Reworking a 74-residue minibinder against a Tuberaceae mitochondrial outer membrane protein

The target is a mitochondrial outer membrane protein from the Tuberaceae, the truffle family; the sequence below may be only one domain of it.

Target sequence: MVSLPIPKFLKTLFDSFPLLTYPANPLPSRCPKFGTAPSLYVFTTPEDAVSGNPSFNPSCLKWQAYLKFNGIEFKTVPSNNHASPTGALPFMISQQKSVSESTEMTVIPSNKLTAWIEKHGYSLEEADMDSARAKAFLALVNAQLRDAWLYALYLEPNNSQDLAGVLYCGSSVSAVSSFLLRQAKAGARQQLLQAHPGGVLDPREIYASAGDALEAISTILGRDTWFFGGRDPGLFDASVFAYTHLILTLRWHSKENALLRAVMRHDNLLGHEKRIRDKFFPEAKTPDPDHRLEG

The binder was a minibinder of two helices joined by an acidic loop, with a short tail after the second helix.

Starting design: MSYEEFKFLSRTLIKILTKLMKAKNKVEDSDDDGDDKEFILEILEELIEFVLEKMAELVEEYTEENGDGEEDIF

This is the structural model for those sequences.
Amino acid sequence: MVSLPIPKFLKTLFDSFPLLTYPANPLPSRCPKFGTAPSLYVFTTPEDAVSGNPSFNPSCLKWQAYLKFNGIEFKTVPSNNHASPTGALPFMISQQKSVSESTEMTVIPSNKLTAWIEKHGYSLEEADMDSARAKAFLALVNAQLRDAWLYALYLEPNNSQDLAGVLYCGSSVSAVSSFLLRQAKAGARQQLLQAHPGGVLDPREIYASAGDALEAISTILGRDTWFFGGRDPGLFDASVFAYTHLILTLRWHSKENALLRAVMRHDNLLGHEKRIRDKFFPEAKTPDPDHRLEG
Amino acid sequence: MSYEEFKFLSRTLIKILTKLMKAKNKVEDSDDDGDDKEFILEILEELIEFVLEKMAELVEEYTEENGDGEEDIF
């Protein structure tokens, strides 16, 4: 399983500036008293949470999709890292009535979501993969695609201002928003420089690396409906969808849309994203591919 | 290992995997029937499994040294 650590400075920054735009108490009485449906806490807007629309964050969207694949009814709740018991999103809170009729609340962090979802969802006929294959395929998403995502979102100057700044760094105080964005850009740059210790990032190389990963992912999917020949989509399908959907739907600036163009090269990935969006997110707006590439 | 080394090695393995899978697809789609086709497919599948195993080993080594970053703060 391929994963990258959360940059330490970003966690410290959020801990130092409590976000006042959201109530920040994930454990006590803010959970619904009638909550037979669990609540998934994600990066999202209040409007998208009410509508059940996709989160704007890849990890959050992955789990949102996997819950839907498993037929689990759930609510999305706008949140932030400060409100998380683990310091990260997503996390889930479920409620159950005990035999004594008291309401019990269980906090499920991301690393326990797979087991919880598989226990409480439909019996899916997703592909059966051994641990080695699963870890290898996650490298295609986490090692190469995530770095390009960070560059496109935080380091491209127009994207960082108009996308990252709006989605992740909003505050009623303009100076706080600018400070948060500057710190996020510094963190993203520092994480990317781990691969380039000479102090210079080469965006052409970063995007080419993501292109190689997308080509591998496209080749692996081939003509199958779901990855690895499953009859139902599984966790890897959710992981890929989380990136393809967001890359296809964010309004990248026309001179800063290399990642969008890389995804658009693979018709079968476009079809895979559309199948998941149409079946599991029917309220989400359908992107116009020609409009996204105009520039 | 460094993140730079991890990125280089993982990208190299991804490129090799892509080429092996495309070669397998071409052989599967060929009009050639018989024992040579089946033999070549068995070799390609063994090579693909070898590359996947090396990718898994690379990932496991890196994450044991640097942690699991599955959660996102951005």

Every structure and every effect on binding described here was computed, the effects coming from how a structure prediction model scored the interface; nothing was measured.

The site is mostly helical. Small and greasy target residues (Ala132, Ala136, Ala139, Leu140, Ala143) form a surface between charged ones: Arg133 and Arg146 are positive, while Asp147, Asp212 and Glu215 are negative. The binder's helix 1 placed Lys7, Arg11 and Lys22 by the acids and Ile14 over Leu140. Helix 2 placed Glu49 by Arg133, with Leu52, Met55 and Ala56 on the greasy stretch. The binder's tail, residues 71 to 74, reached target loops around Asn57 and Asn81. The starting design served as the reference for the first variant.

1. Glu4 to Tyr and Glu60 to Trp in the binder: likely on par with the reference, which stayed as it was. Residue 4 is near the start of helix 1, and both Glu4 and Tyr4 packed on the target's Ala195 and Pro197. On helix 2, Glu60 had a salt bridge with the target's Lys135, whereas Trp60 had no steady contact. That bridge probably contributed little to the predicted binding.

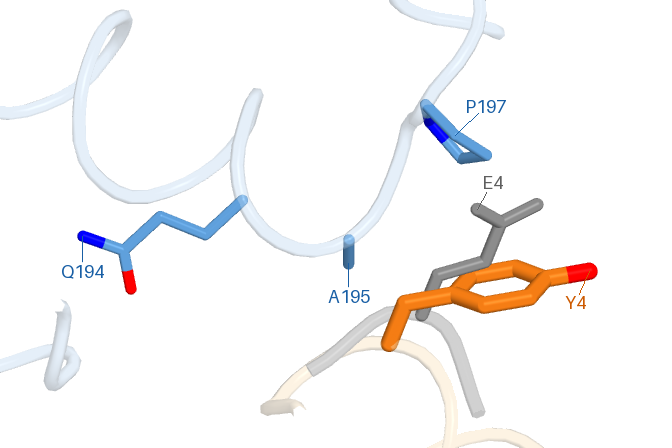
Glu4 to Tyr in the binder, old side chain in gray and new one in orange, with the target's Gln194, Ala195 and Pro197 in blue. Throughout, dashed lines are the polar contacts of just the one model drawn; the description keeps to bonds found in a majority of the models.

2. Arg11 to Ala with Asp72 to Asn, when placed in the reference, was predicted to shift binding to the target unfavorably, so neither was kept. In helix 1, Arg11 had packed on Ala208 and Ser209 and paired with the target's Asp212; Ala11 had only a marginal contact with Gln144. In the tail, Asp72 lost its salt bridge with the target's Arg146, and the Asn72 side chain hydrogen-bonded to the backbone of Leu89 instead. Losing two charge pairs may explain the drop, but the variant can't say which mutation mattered more.

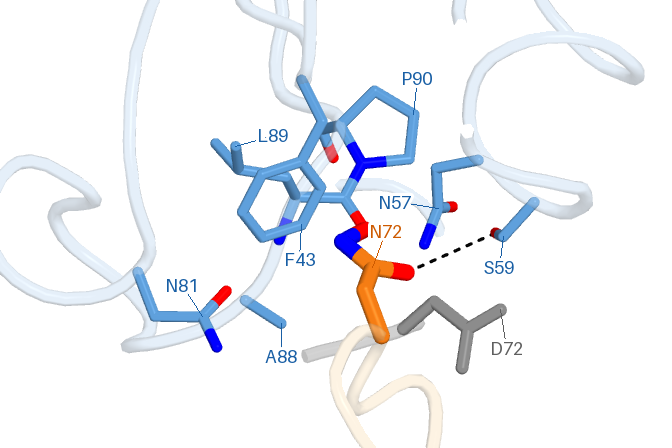
Asp72 to Asn in the binder, with the target's Phe43, Asn57, Ser59, Asn81, Ala88, Leu89 and Pro90.

3. Against the target, the form with Leu17 to Tyr and Ile73 to Val was predicted to perform on a par with the reference, which was retained. In helix 1, Leu17 had only grazed Phe137 and Ile220, while Tyr17 packed on both. In the tail, Ile73 had packed on Asn81 and hydrogen-bonded to it through its backbone; Val73 packed on Ala88 instead. The gain at 17 may have offset the loss at 73, though the two were never separated.

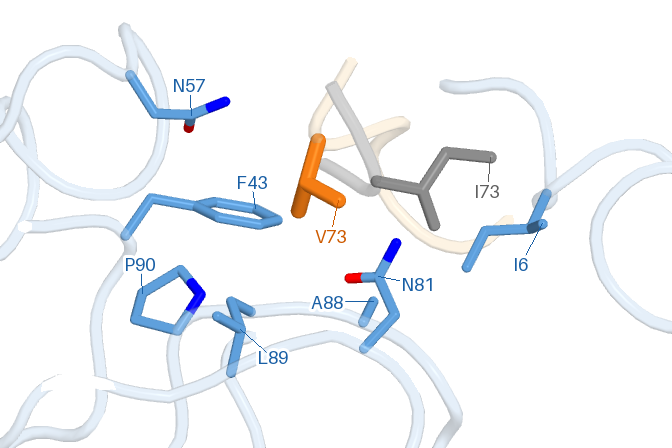
Ile73 to Val in the binder, with the target's Ile6, Phe43, Asn57, Asn81, Ala88, Leu89 and Pro90.

4. After Phe74 to Leu, the binder was predicted to bind as before, and the reference did not change. Phe74 is the last residue of the tail. It had packed on the target's Tyr154 and Ala184, with a backbone hydrogen bond to Asn57. Leu74 kept only the packing on Tyr154. Leucine is still greasy, which may be why the smaller side chain was tolerated.

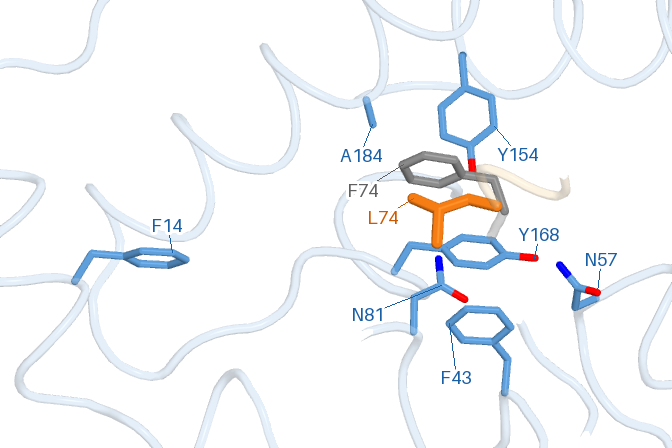
Phe74 to Leu in the binder, with the target's Phe14, Phe43, Asn57, Asn81, Tyr154, Tyr168 and Ala184.

5. Owing to Ile73 to Pro, the complex was predicted to strengthen, and this variant became the new reference. Pro73 kept the backbone hydrogen bond to the target's Asn81 but gave up the side-chain packing there. Nearby, Glu71 now packed on Thr86, while Asp72 no longer packed on Ser59. The contact changes alone don't account for the gain. Proline restricts its own backbone, so a tail held more firmly in a suitable shape is a reasonable inference.

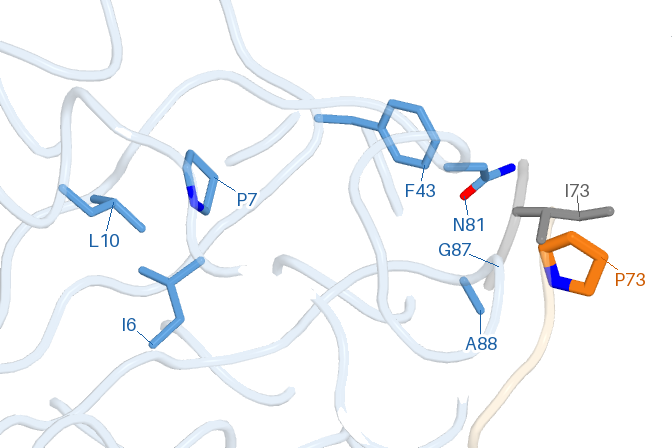
Ile73 to Pro in the binder, with the target's Ile6, Pro7, Leu10, Phe43, Asn81, Gly87 and Ala88.

6. Glu4 to Tyr, this time with Glu70 to Asp, in the binder: likely on par with the new reference, which stood. Tyr4 again packed on Ala195 and Pro197, just as Glu4 did. Residue 70 is in the loop leading into the tail. Glu70 had a salt bridge with the target's Lys62 and a backbone hydrogen bond to Ser110; Asp70 kept only the packing on Asn111. The shorter acid probably reached Lys62 less well, at no evident cost.

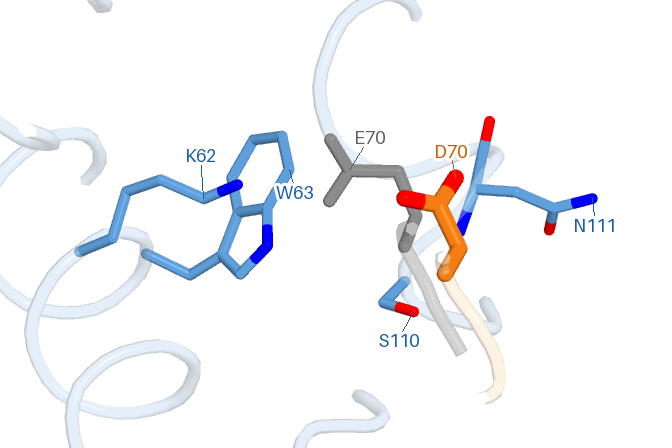
Glu70 to Asp in the binder, with the target's Lys62, Trp63, Ser110 and Asn111.

7. Ala56 to Arg, when placed in the reference, was predicted to leave binding to the target where it was, so Ala56 remained. Residue 56 is on the target-facing side of helix 2. Both Ala56 and Arg56 packed on the target's Ala132. The longer side chain brought no charge pair, and it has the same charge as neighboring Arg133, which may be why the extra reach earned nothing.

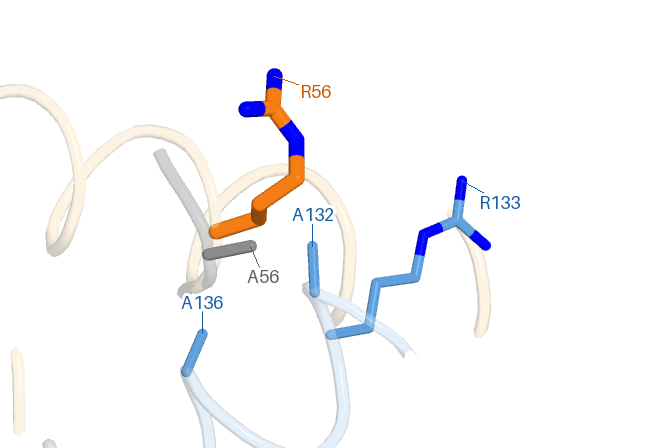
Ala56 to Arg in the binder, with the target's Ala132, Arg133 and Ala136.

8. Against the target, the Thr18 to Tyr form was predicted to perform worse than the reference, and it was dropped. In helix 1, Thr18 had packed on Glu215 and Ala216. Tyr18 kept those contacts and added packing and a hydrogen bond to Asp212, yet Ala56 on helix 2 lost its contact with Ala132. The local contacts look richer, so they don't explain the result; the bulk of the ring may have disturbed the fit between the helices and the target.

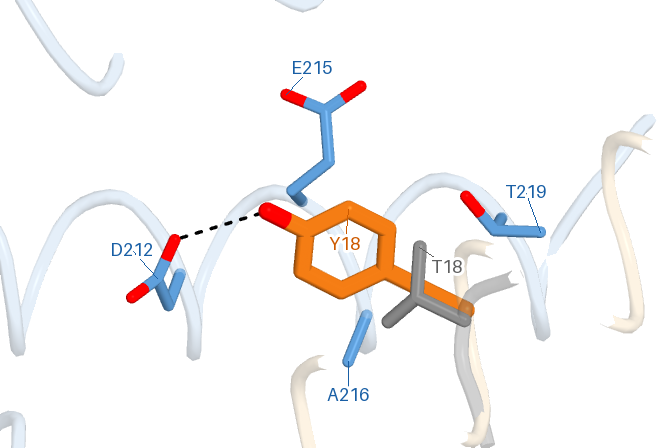
Thr18 to Tyr in the binder, with the target's Asp212, Glu215, Ala216 and Thr219.

9. After Glu49 to Lys and Ala56 to Asn, the binder was expected to bind as before, and the reference was unchanged. Both residues are on helix 2. Glu49 had a salt bridge with the target's Arg133; Lys49, with the same charge as that arginine, had no steady contact. Asn56 made only marginal contact with Ala132, Arg133 and Ala136. The interface seems to have had some slack here, since the predicted binding held up without these contacts.

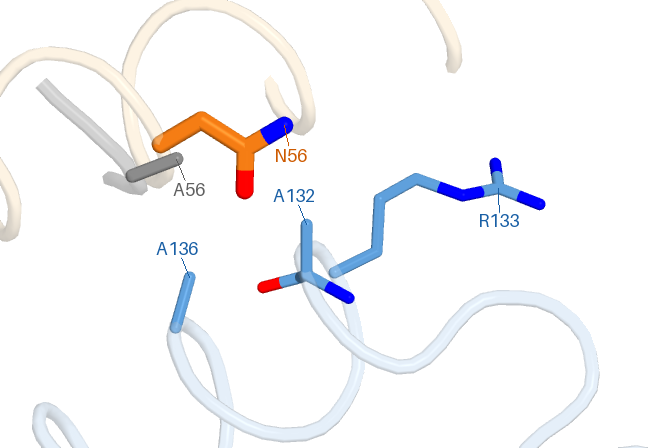
Ala56 to Asn in the binder, with the target's Ala132, Arg133 and Ala136.

10. Owing to Lys22 to Gln, the complex was predicted neither to gain nor to lose strength, so Lys22 was kept. Near the end of helix 1, Lys22 had packed on and paired with the target's Glu215. Gln22 hydrogen-bonded to Glu215 and Thr219 and packed on Thr219. A polar, uncharged side chain could apparently stand in for the positive one, probably by exchanging a salt bridge for hydrogen bonds.

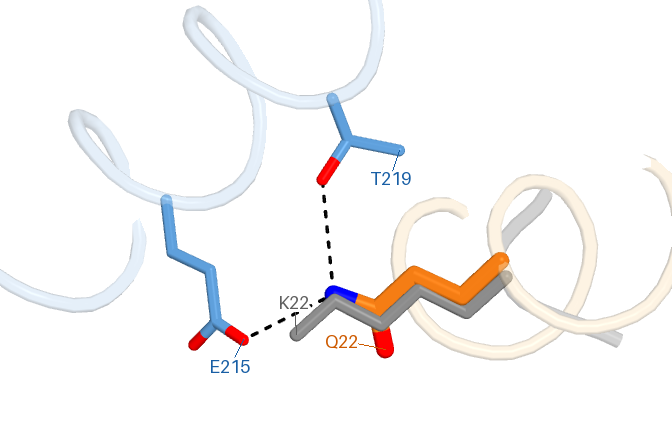
Lys22 to Gln in the binder, with the target's Glu215 and Thr219.

11. Glu4 to Arg in the binder: likely on par with the reference, which was retained. Arg4 packed on Ala195 and Pro197, the same two target residues that Glu4 touched. Acidic, aromatic and basic side chains have now all made these contacts with about the same predicted result, so the charge at position 4 probably matters little.

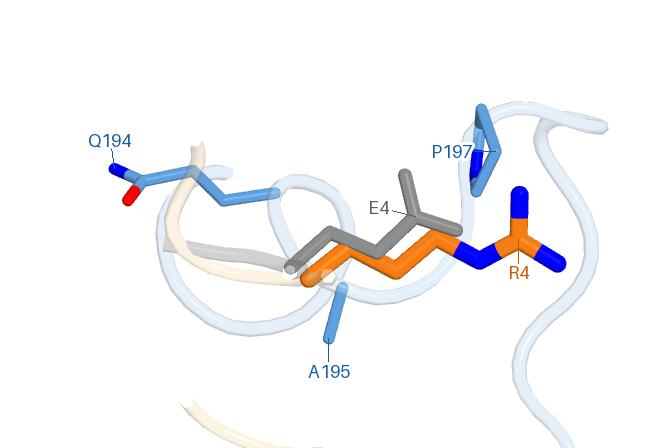
Glu4 to Arg in the binder, with the target's Gln194, Ala195 and Pro197.

12. Tyr3 to His with Glu49 to Asp, when placed in the reference, was predicted to leave binding to the target where it was, and neither was adopted. At the start of helix 1, Tyr3 had hydrogen-bonded to Asp147; His3 bonded to Gln194 instead and still packed on Gln194 and Ala195. On helix 2, Asp49 kept the salt bridge with the target's Arg133. Both replacements preserved polar or charged pairing, which probably explains the even result.

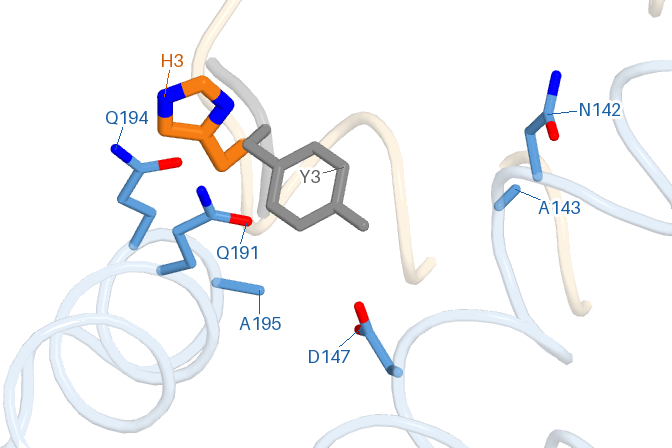
Tyr3 to His in the binder, with the target's Asn142, Ala143, Asp147, Gln191, Gln194 and Ala195.

13. Against the target, the Glu70 to Tyr form was predicted to perform on a par with the reference, so Glu70 stayed. Tyr70 gave up the salt bridge with the target's Lys62 and the backbone hydrogen bond to Ser110. It still packed on Asn111 and added Thr86, which Glu71 then no longer touched. Aromatic packing may have made up for the lost charge pair.

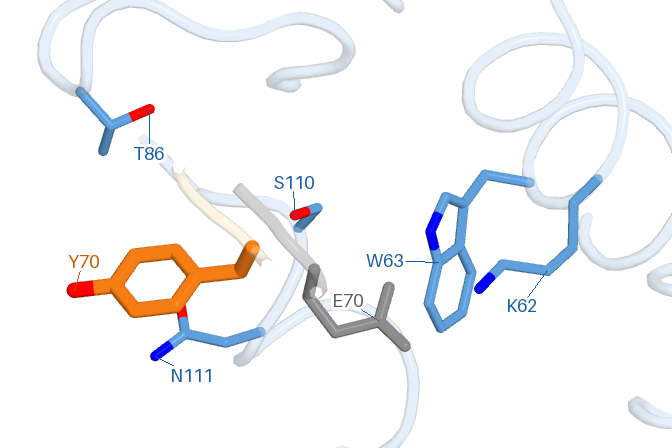
Glu70 to Tyr in the binder, with the target's Lys62, Trp63, Thr86, Ser110 and Asn111.

14. After Glu71 to Arg, the binder was predicted to have a looser hold on the target, and the mutation was discarded. Glu71 had packed on Thr86 at the start of the tail. The Arg71 side chain hydrogen-bonded to the backbone of Gly87 and packed on Ala88, while its backbone bonded to Arg146 and Gln191. In exchange, Asp72 lost its salt bridge with Arg146 and Pro73 its hydrogen bond to Asn81. The long, positive side chain probably rearranged a tail that had been well placed.

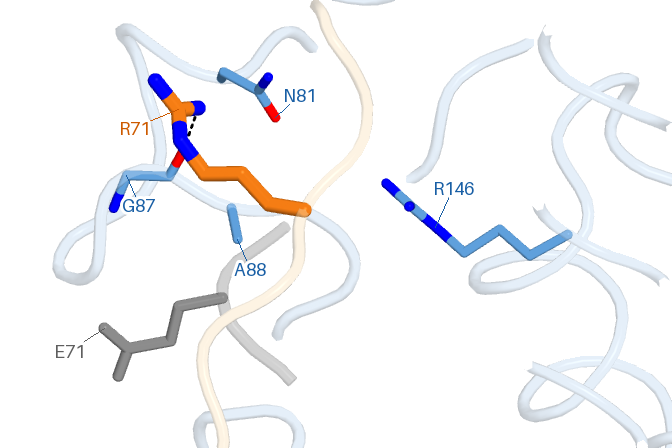
Glu71 to Arg in the binder, the old binder laid onto the new pose, with the target's Asn81, Gly87, Ala88 and Arg146.

15. Owing to Ser10 to Lys and Lys15 to Val, the complex was predicted to weaken, so the reference held. Both residues are in helix 1. Ser10 had hydrogen-bonded to Gln144 and Lys15 had packed on Asp212; Lys10 and Val15 made only marginal contacts. The whole binder shifted: Tyr3 lost its hydrogen bond to Asp147 and its packing on Gln194 and Ala195, and Arg11 turned to Asp147. Swapping a small side chain for a long charged one, and a charged one for a greasy one, may have upset the seating of the helix, but the two effects can't be separated.

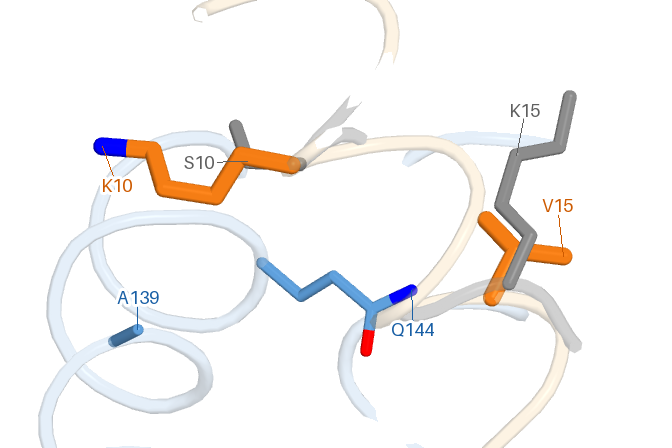
Ser10 to Lys and Lys15 to Val in the binder, the old binder laid onto the new pose, with the target's Ala139 and Gln144.

16. Ile14 to Leu and Glu71 to Asn in the binder: likely on par with the reference, which was left alone. At the middle of helix 1, Leu14 packed on Leu140, as Ile14 did, and also on Val141, Ala213 and Ala216. In the tail, Asn71 still packed on Thr86 and added a hydrogen bond to it. Meanwhile Leu52 and Ala56 lost contacts on helix 2, which may have canceled the local gains.

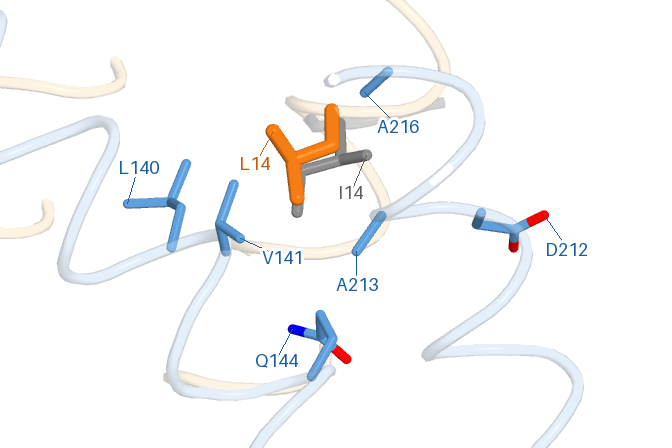
Ile14 to Leu in the binder, with the target's Leu140, Val141, Gln144, Asp212, Ala213 and Ala216.

17. Leu52 to Phe with Ala56 to Val, when placed in the reference, was predicted to shift binding to the target favorably, and both were carried forward. On helix 2, Leu52 had packed on Arg133 and Phe137; Phe52 packed on Met129 and Arg133. Ala56 had touched Ala132, while Val56 packed on Arg133 and Ala136. Larger greasy side chains probably covered this surface better, although the variant doesn't show how much each contributed.

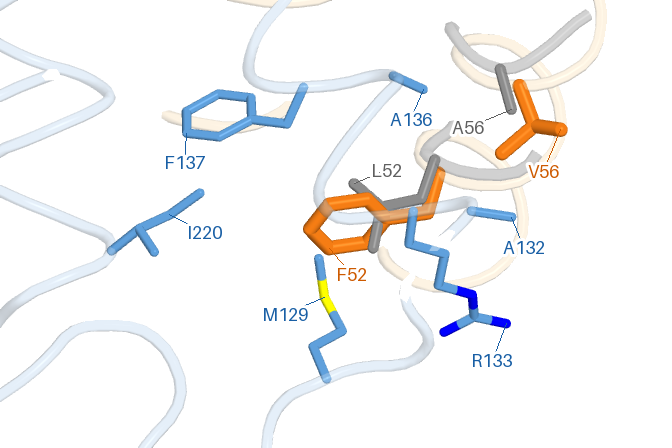
Leu52 to Phe and Ala56 to Val in the binder, with the target's Met129, Ala132, Arg133, Ala136, Phe137 and Ile220.

That last variant was the overall best, and it was predicted to bind better than the starting design. It carries three mutations: Leu52 to Phe, Ala56 to Val and Ile73 to Pro.

Final design: MSYEEFKFLSRTLIKILTKLMKAKNKVEDSDDDGDDKEFILEILEELIEFVFEKMVELVEEYTEENGDGEEDPF

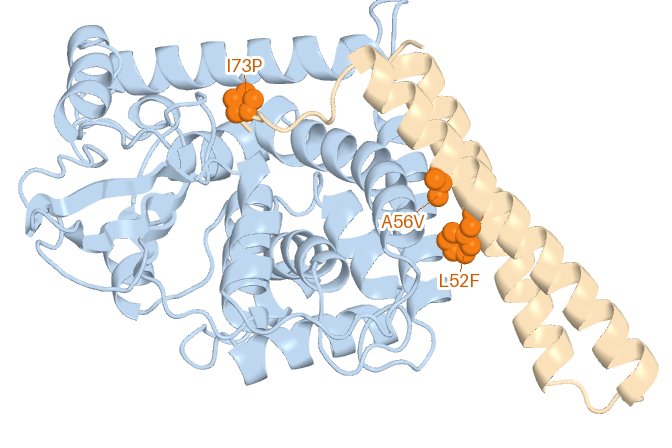
The whole final complex, target in pale blue and binder in pale orange, with the side chains that differ from the start as orange spheres.

What does this target want from a binder? The predictions favor a greasy face on helix 2, with Phe52, Met55 and Val56 against Met129, Ala136, Phe137, Leu140 and the flank of Arg133. At position 56, Arg and Asn brought no gain, and the improvement came with Val, though only alongside Phe52. On helix 1, Leu13, Ile14 and Leu17 supply matching greasy contacts, and Leu14 and Tyr17 appeared tolerable in paired variants.

Around that core, the target's acids suit positive side chains: Lys7 by Asp147, Arg11 by Glu205 and Asp212, and Lys22 by Glu215, where Gln also served. Removing Arg11 coincided with a predicted loss, but Asp72 changed in the same variant. Glu49 faces Arg133 sensibly, yet that pair looked dispensable in the one variant that lost it.

In the tail, Pro73 is the clearest single gain. Asp72 pairs with Arg146, and Phe74 has a greasy pocket near Tyr154, though Leu was accepted there. Positions 4 and 70 tolerated very different side chains, so they are poor places to expect improvement.

The predictions advise against Tyr at 18 and Arg at 71, each of which did worse alone despite gaining contacts. They also caution against combining Lys10 with Val15. A new hydrogen bond is no guarantee of a better predicted binder: what it displaces elsewhere counts too.